The target is an RNA-binding S4 domain-containing protein from Erythrobacteraceae.

Target sequence: MSECGDRGESLRIDRLLWMLRLAKSRSAAQEIVGSGHIRRNGIRVTRMSQPVCAGDVLTVPLGRAIRVIELASLPTRRGPALEAQSHYRELGSGGHIGETVTPALDDPDMRP

Starting binder sequence: HYYYDPYYERAFERFERIQRAAEEGRNALREAERLYRWAERQGSPFYLYMLLELRKLIRRFRAQ

Backbone model:
């Protein structure tokens, strides 16, 4: 489930975040992964070395925002911002959602 | 804690069951529609992947 299978090239998620300029440093990328809130194709990422590949959808909490991106291709280096941006497309983004975290208590489908 | 949603894991477990039903050829339309409506009400990009996938599954179930 966490691997790319036979899709060819893969890249560690921590290096990906750094190369795409979604993290300012390699240590910042590792902190973001270590928070436990990154999702790859909806599944929580638990390893800094988690392989990612083209076609993956990443949900990345970055500061006060949540960004959802789809990888079009893998970067080979940390290049200029425009090059980094060419490797993914934004599917959506938004601010934090603190006020909506409790509606499930009123939803019978989400009760234990 | 800005991006924390305590109900996401429970929702994702339901989503995975719906995916497995589709993979096994079973129709889970009602479950998918209920989860979609719930996730949509959250109004969060955190659920965007799940919403997109549920929309595909709902279309597939309705075509059966």
């Amino acid at each position: 489930m966490s691997e790319c299978g036979d899709r060819g090239e893969s890249l560690r998620i921590d290096r990906l975040l750094w190369m795409l300029r979604l993290a300012k440093s390699r240590s910042a990328a590792q902190e973001i992964v270590g928070s436990g809130h990154i999702r790859r194709n909806g599944i929580r990422v638990t390893r800094m070395s988690q392989p990612v590949c083209a076609g993956d959808v990443l949900t990345v909490p970055l500061g006060r925002a949540i960004r959802v991106i789809e990888l079009a291709s893998l970067p080979t280096r940390r290049g200029p911002a425009l090059e980094a941006q060419s490797h993914y497309r934004e599917l959506g983004s938004g601010g934090h959602i603190g006020e909506t975290v409790t509606p499930a208590l009123d939803d019978p489908d989400m009760r234990p | 804690h800005y991006y924390y949603d305590p109900y996401y894991e429970r929702a994702f477990e339901r989503f995975e069951r719906i995916q497995r039903a589709a993979e096994e050829g079973r129709n889970a339309l009602r479950e998918a529609e209920r989860l979609y409506r719930w996730a949509e009400r959250q109004g969060s990009p955190f659920y965007l992947y799940m919403l997109l996938e549920l929309r595909k599954l709902i279309r597939r179930f309705r075509a059966q």

All structures and binding effects described here are predicted by computer, not measured in a laboratory.

The first mutant carries A11G, F12R, R14K and Q42Y, and it scores far below the starting design, which remains the baseline. In the binder's first helix, F12 originally rests against target G42 and I43, while R14 hydrogen-bonds to the backbone of target D109 and lies against target M110. The mutant cannot be placed reliably on the target. Losing an aromatic ring or putting flexible glycine into a helix could contribute, but the effects cannot be separated.

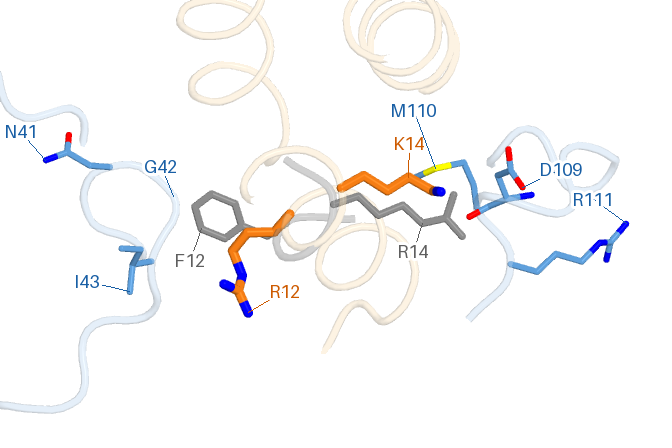
R14K and F12R near target G42, I43, D109 and M110, with old side chains in gray, new ones in orange and target residues in blue. In every panel, a dashed line is a polar contact in that particular model; a bond that most other predictions lack is treated as absent in the text.

With Y2P and Y4H, the modelled interface improves. Both edits lie in the binder's opening loop, where a light touch on target H37 passes from Y4 to P2. So small a change in contacts does not explain the gain. This mutant becomes the baseline.

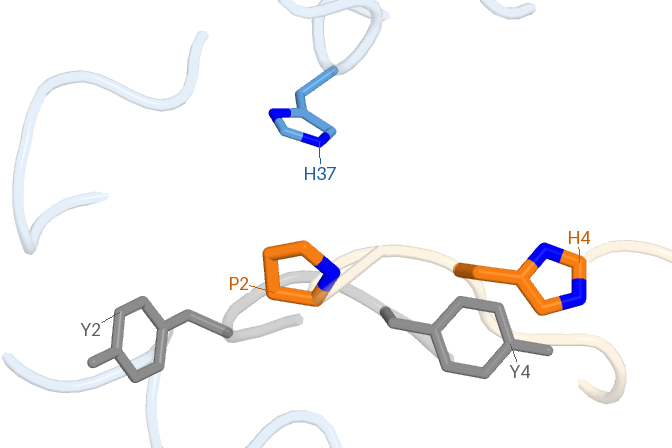
Y2P and Y4H beside target H37, with the old binder laid onto the new pose.

Combining H1Y with Y49R gives a much poorer predicted binder. In the baseline, H1 meets target H37 and the backbone of target S35, and Y49 in the third helix covers target N41, G42 and V57. No dependable binding arrangement emerges for the mutant, perhaps because flexible, charged arginine cannot replace a ring on that uncharged patch. Neither edit is kept.

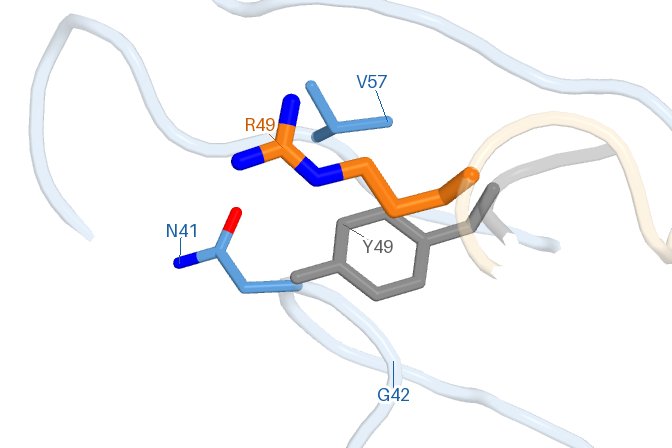
Y49R with target N41, G42 and V57.

The mutant with E9D and R34Y is superior by the score, and both edits are carried forward. The shorter D9 preserves the salt bridge to target R39, while position 34 in the second helix trades target D109 for target M110, a nonpolar partner suited to a ring. The binder also shifts, bringing Y3 against target I66 and taking W38 off target D107 and M110, so the gain may involve the wider interface.

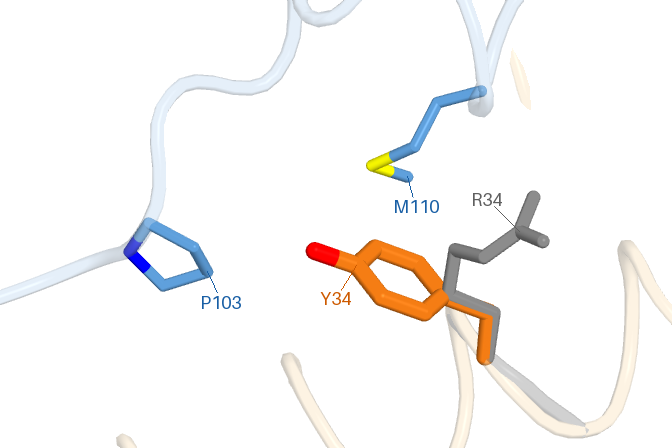
R34Y near target P103 and M110, with the old binder superimposed on the new pose.

R14L and F46L together make the design more likely to bind, by the model. L14 gives up the arginine's hydrogen bonds to the target backbone at L105 and M110. In the third helix, L46 keeps target I66 and exchanges target R39 and T59 for I97. Elsewhere, binder Y8 and F12 form new contacts with target R39, and binder D9 pairs with target R44, which may outweigh the losses. Both edits join the baseline.

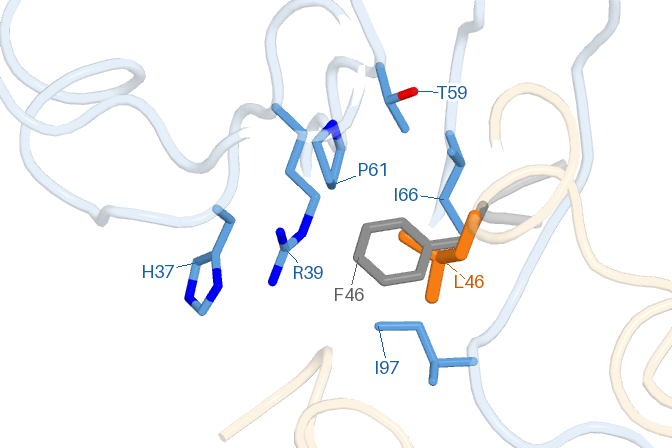
F46L among target R39, T59, I66 and I97.

A mutant bearing Y8E, Q19R, R30A and Q42R scores above the baseline and replaces it. Where Y8 hydrogen-bonded to target R39, E8 makes salt bridges to both target R39 and R44. Binder R19 gains a hydrogen bond to the backbone of target N41, binder R42 loses the glutamine's bond to target T102, and position 30 has no lasting contact either way. Salt bridges also appear from binder D9 to target R39 and from binder R10 to target D107. Better charge matching is a plausible cause, though no edit is isolated.

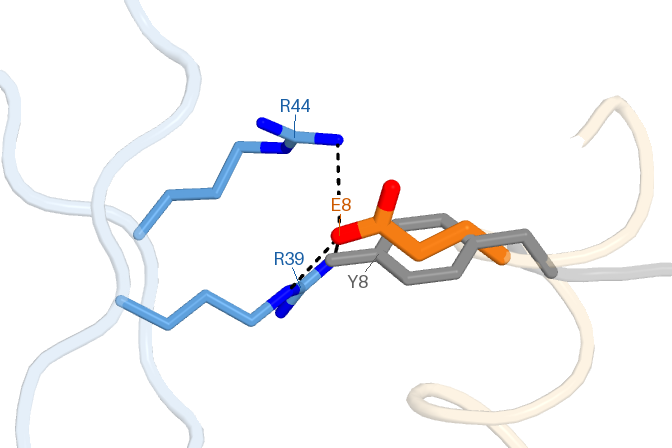
Y8E with target R39 and R44.

With F12E and Y34L, the modelled interface deteriorates sharply. Binder F12 had lain against target R39 and G42, and binder Y34 against target L105. E12 forms a salt bridge to target R39, but L34 finds no regular partner, and the shifted binder loses its links to target R44 through E8, D107 through R10 and N41 through R19. A new charge pair apparently cannot repay those losses, and the baseline stands.

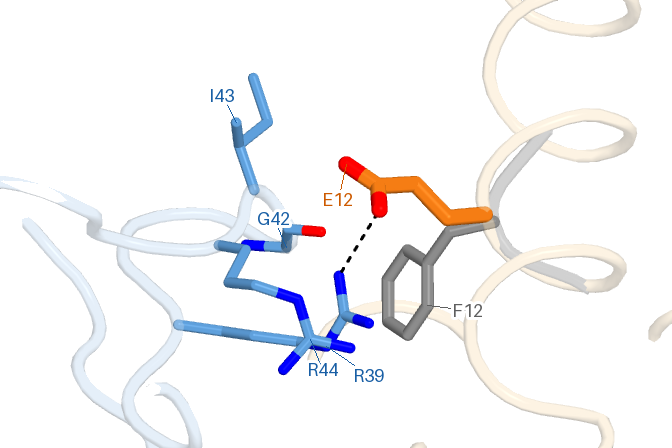
F12E near target R39, G42, I43 and R44, with the old binder overlaid on the new pose.

The combination of Y7R, R10F, Y49E and L52D is far inferior by the score and is dropped. It removes the salt bridge from binder R10 to target D107 and the ring over target N41, G42 and V57. Binder Y7 and L52 had only grazed target T102 and L91, respectively. The mutant has no trustworthy placement, possibly because acids are costly to bury near nonpolar target V57 and L91.

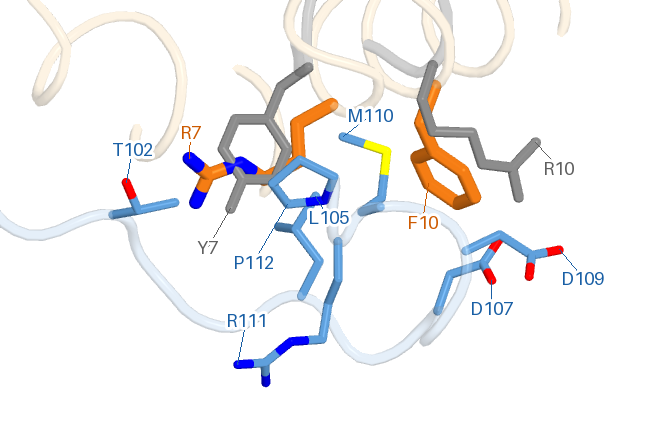
R10F and Y7R near target T102, L105 and D107, with the mutant laid onto the earlier design's pose.

P6Y with L46N yields a poorer predicted binder. Y6, in the opening loop, gains only a faint contact with target D107. Whereas L46 sat against target I66, polar N46 merely brushes it and target T59, suggesting a loss of useful hydrophobic packing. The binder moves and its R17 pairs with target D109, but the baseline is retained.

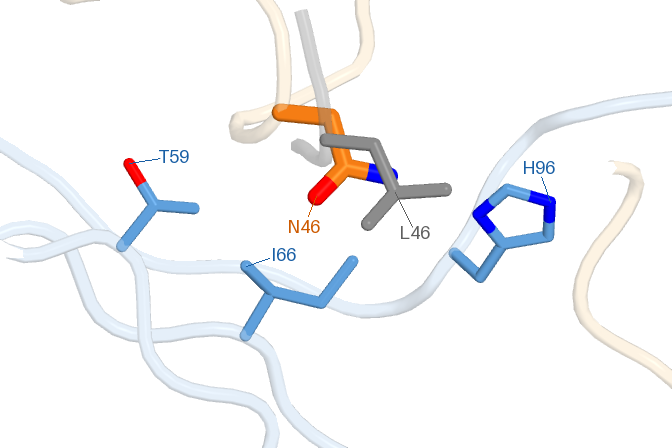
L46N beside target T59, I66 and H96.

E8Y and Y34R restore two starting residues, and the mutant scores below the baseline. Y8 hydrogen-bonds to the backbone of target G42 but cannot form the glutamate's salt bridges, and R34 loses the ring's contact with target L105. As the binder shifts, its D9 and R10 lose their salt bridges too. New packing against target I43 and M110 seems insufficient compensation, and the edits are discarded.

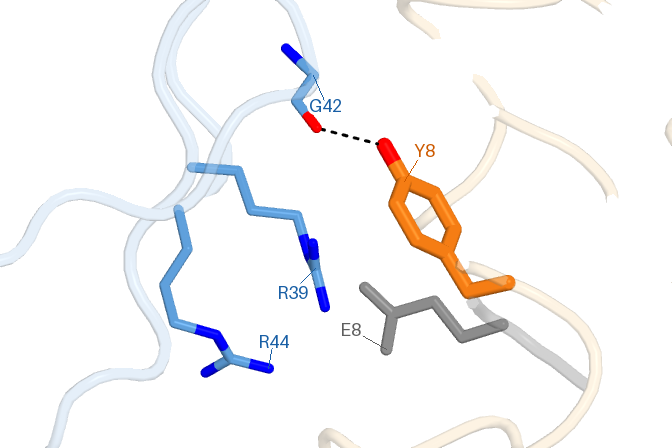
E8Y with target R39, G42 and R44.

By the model, a mutant with A11S and L48Q is less likely to bind. S11 adds just a glancing contact with target L105. In the third helix, L48 had spanned target V68 and L91, whereas Q48 holds only V68, and binder R10 parts from target D107. Glutamine probably suits this greasy patch less well than leucine. The baseline is unchanged.

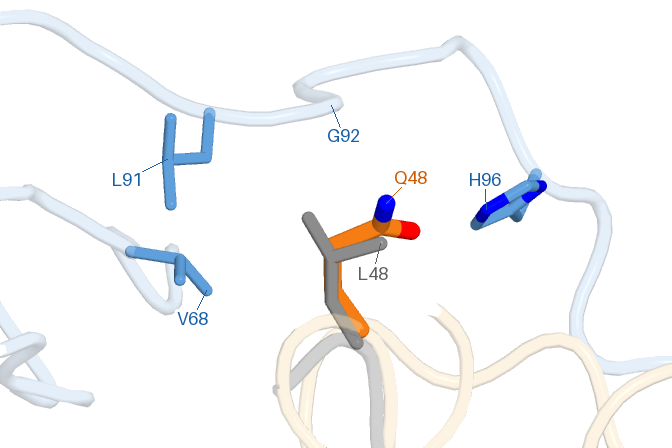
L48Q near target V68 and L91.

H4Y, E8Y, D9E and L51E together score far below the baseline and are set aside. Positions 4 and 51 have no persistent target contact before or after. Y8 still lies against target R39 and E9 hardly reaches it, so the salt bridges from these positions to target R39 and R44 disappear. The binder repositions, gaining contacts through its opening loop while losing others at R10, F12 and R19. The broken charge network is a likely contributor.

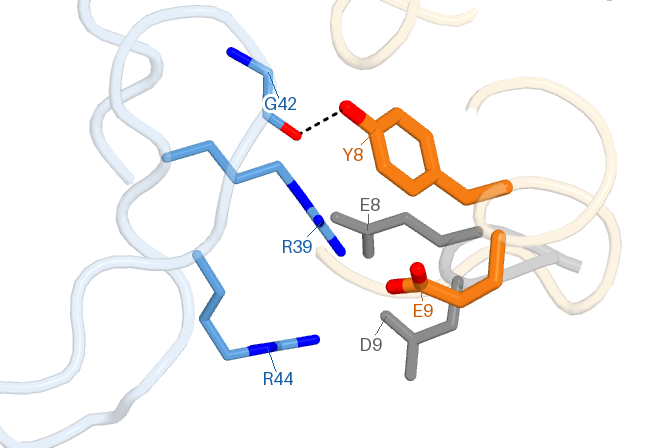
E8Y and D9E beside target R39, G42 and R44.

The mutant carrying P6R, E8Y, W38F and L46I is a much poorer predicted binder. Position 6 stays clear of the target, while F38 keeps target L105 and adds P103, and I46 keeps target I66 and adds I97. However, Y8 offers target R39 a hydrogen bond in place of a salt bridge, and binder D9 also loses its bridge to that arginine. Extra nonpolar contact again appears not to replace charge pairing, and no edit is adopted.

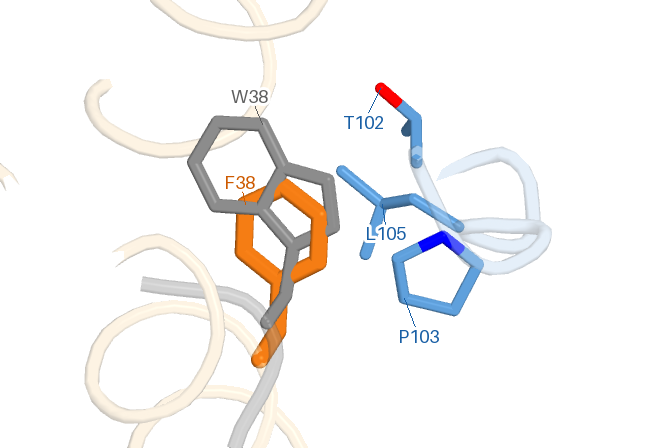
W38F with target T102, P103 and L105.

Under D9Q and W38F, the modelled interface deteriorates. Neutral Q9 makes no stable contact where D9 had bridged target R39 and R44. In the second helix, F38 retains target L105 and gains T102, which makes the missing charge the likelier cause. The baseline stays.

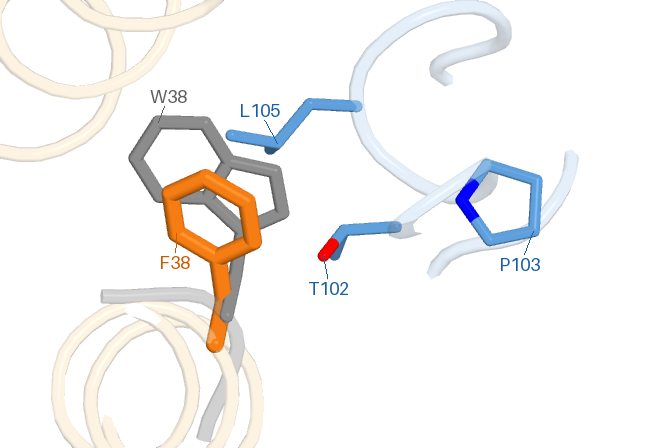
W38F near target T102, P103 and L105.

H1F with P6K scores about level with the baseline. F1 keeps the histidine's contact with target H37 and adds P61, while K6, like the proline, has no steady partner. Binder Y7 gains target L105, but binder R10 loses target D107. These changes may cancel or simply matter little, and the edits are not carried forward.

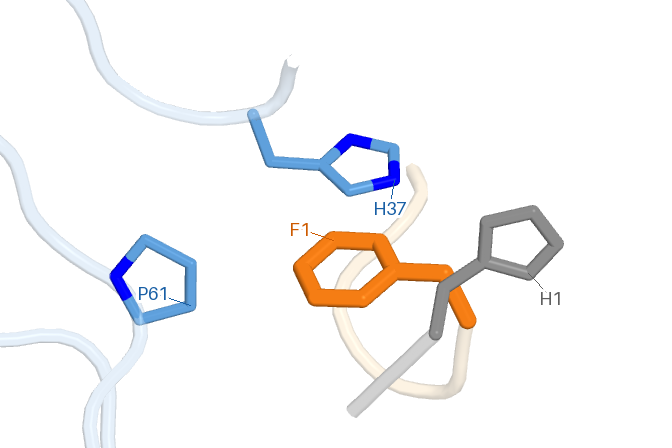
H1F beside target H37 and P61.

Y49N and L52Y leave the design far less likely to bind, by the model. Small, polar N49 replaces the ring that covered target N41, G42 and V57, and bulky Y52 replaces a leucine that only skimmed target L91. The model finds no convincing placement, suggesting that a tyrosine one helical turn away is no substitute for Y49. Both edits are dropped.

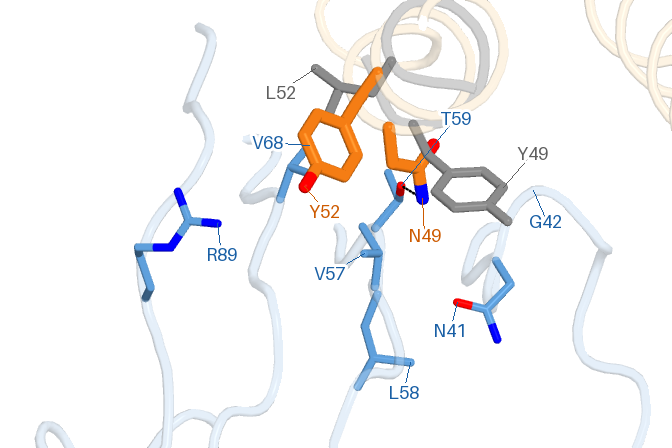
Y49N and L52Y near target N41, G42, V57 and V68.

The best design overall is the sixth mutant, which scores far above the start and carries Y2P, Y4H, Y8E, E9D, R14L, Q19R, R30A, R34Y, Q42R and F46L.

Final binder sequence: HPYHDPYEDRAFELFERIRRAAEEGRNALAEAEYLYRWAERRGSPLYLYMLLELRKLIRRFRAQ

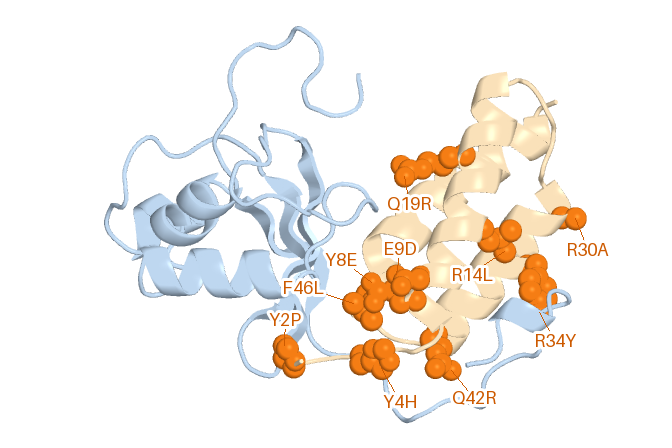
The whole final complex, with the target in pale blue, the binder in pale orange and side chains that differ from the start as orange spheres.

Because every mutant combines edits, the preferences of individual positions are inferences. In the binder's first helix, the predictions favor the acids E8 and D9 facing target R39 and R44, with aromatic F12 against target R39 and G42. Binder R19 adds a hydrogen bond to the backbone of target N41, and binder R10 pairs with target D107, although one mutant loses that bridge at no clear cost.

In the third helix, the predictions favor a ring and two aliphatic side chains: Y49 over target N41, G42 and V57, L46 against target I66, and L48 against target V68 and L91. Binder Y3 and P45 also meet target I66, and the rings of binder Y34 and W38 rest on target L105. Binder positions 1 and 6 appear to tolerate some change.

The predictions argue against putting charged or small polar residues at binder positions 12, 46, 48 and 49, and against neutralizing positions 8 and 9, even when new contacts appear elsewhere. The strongest warning concerns Y49, since every mutant that replaces it loses a reliable modelled fit to the target.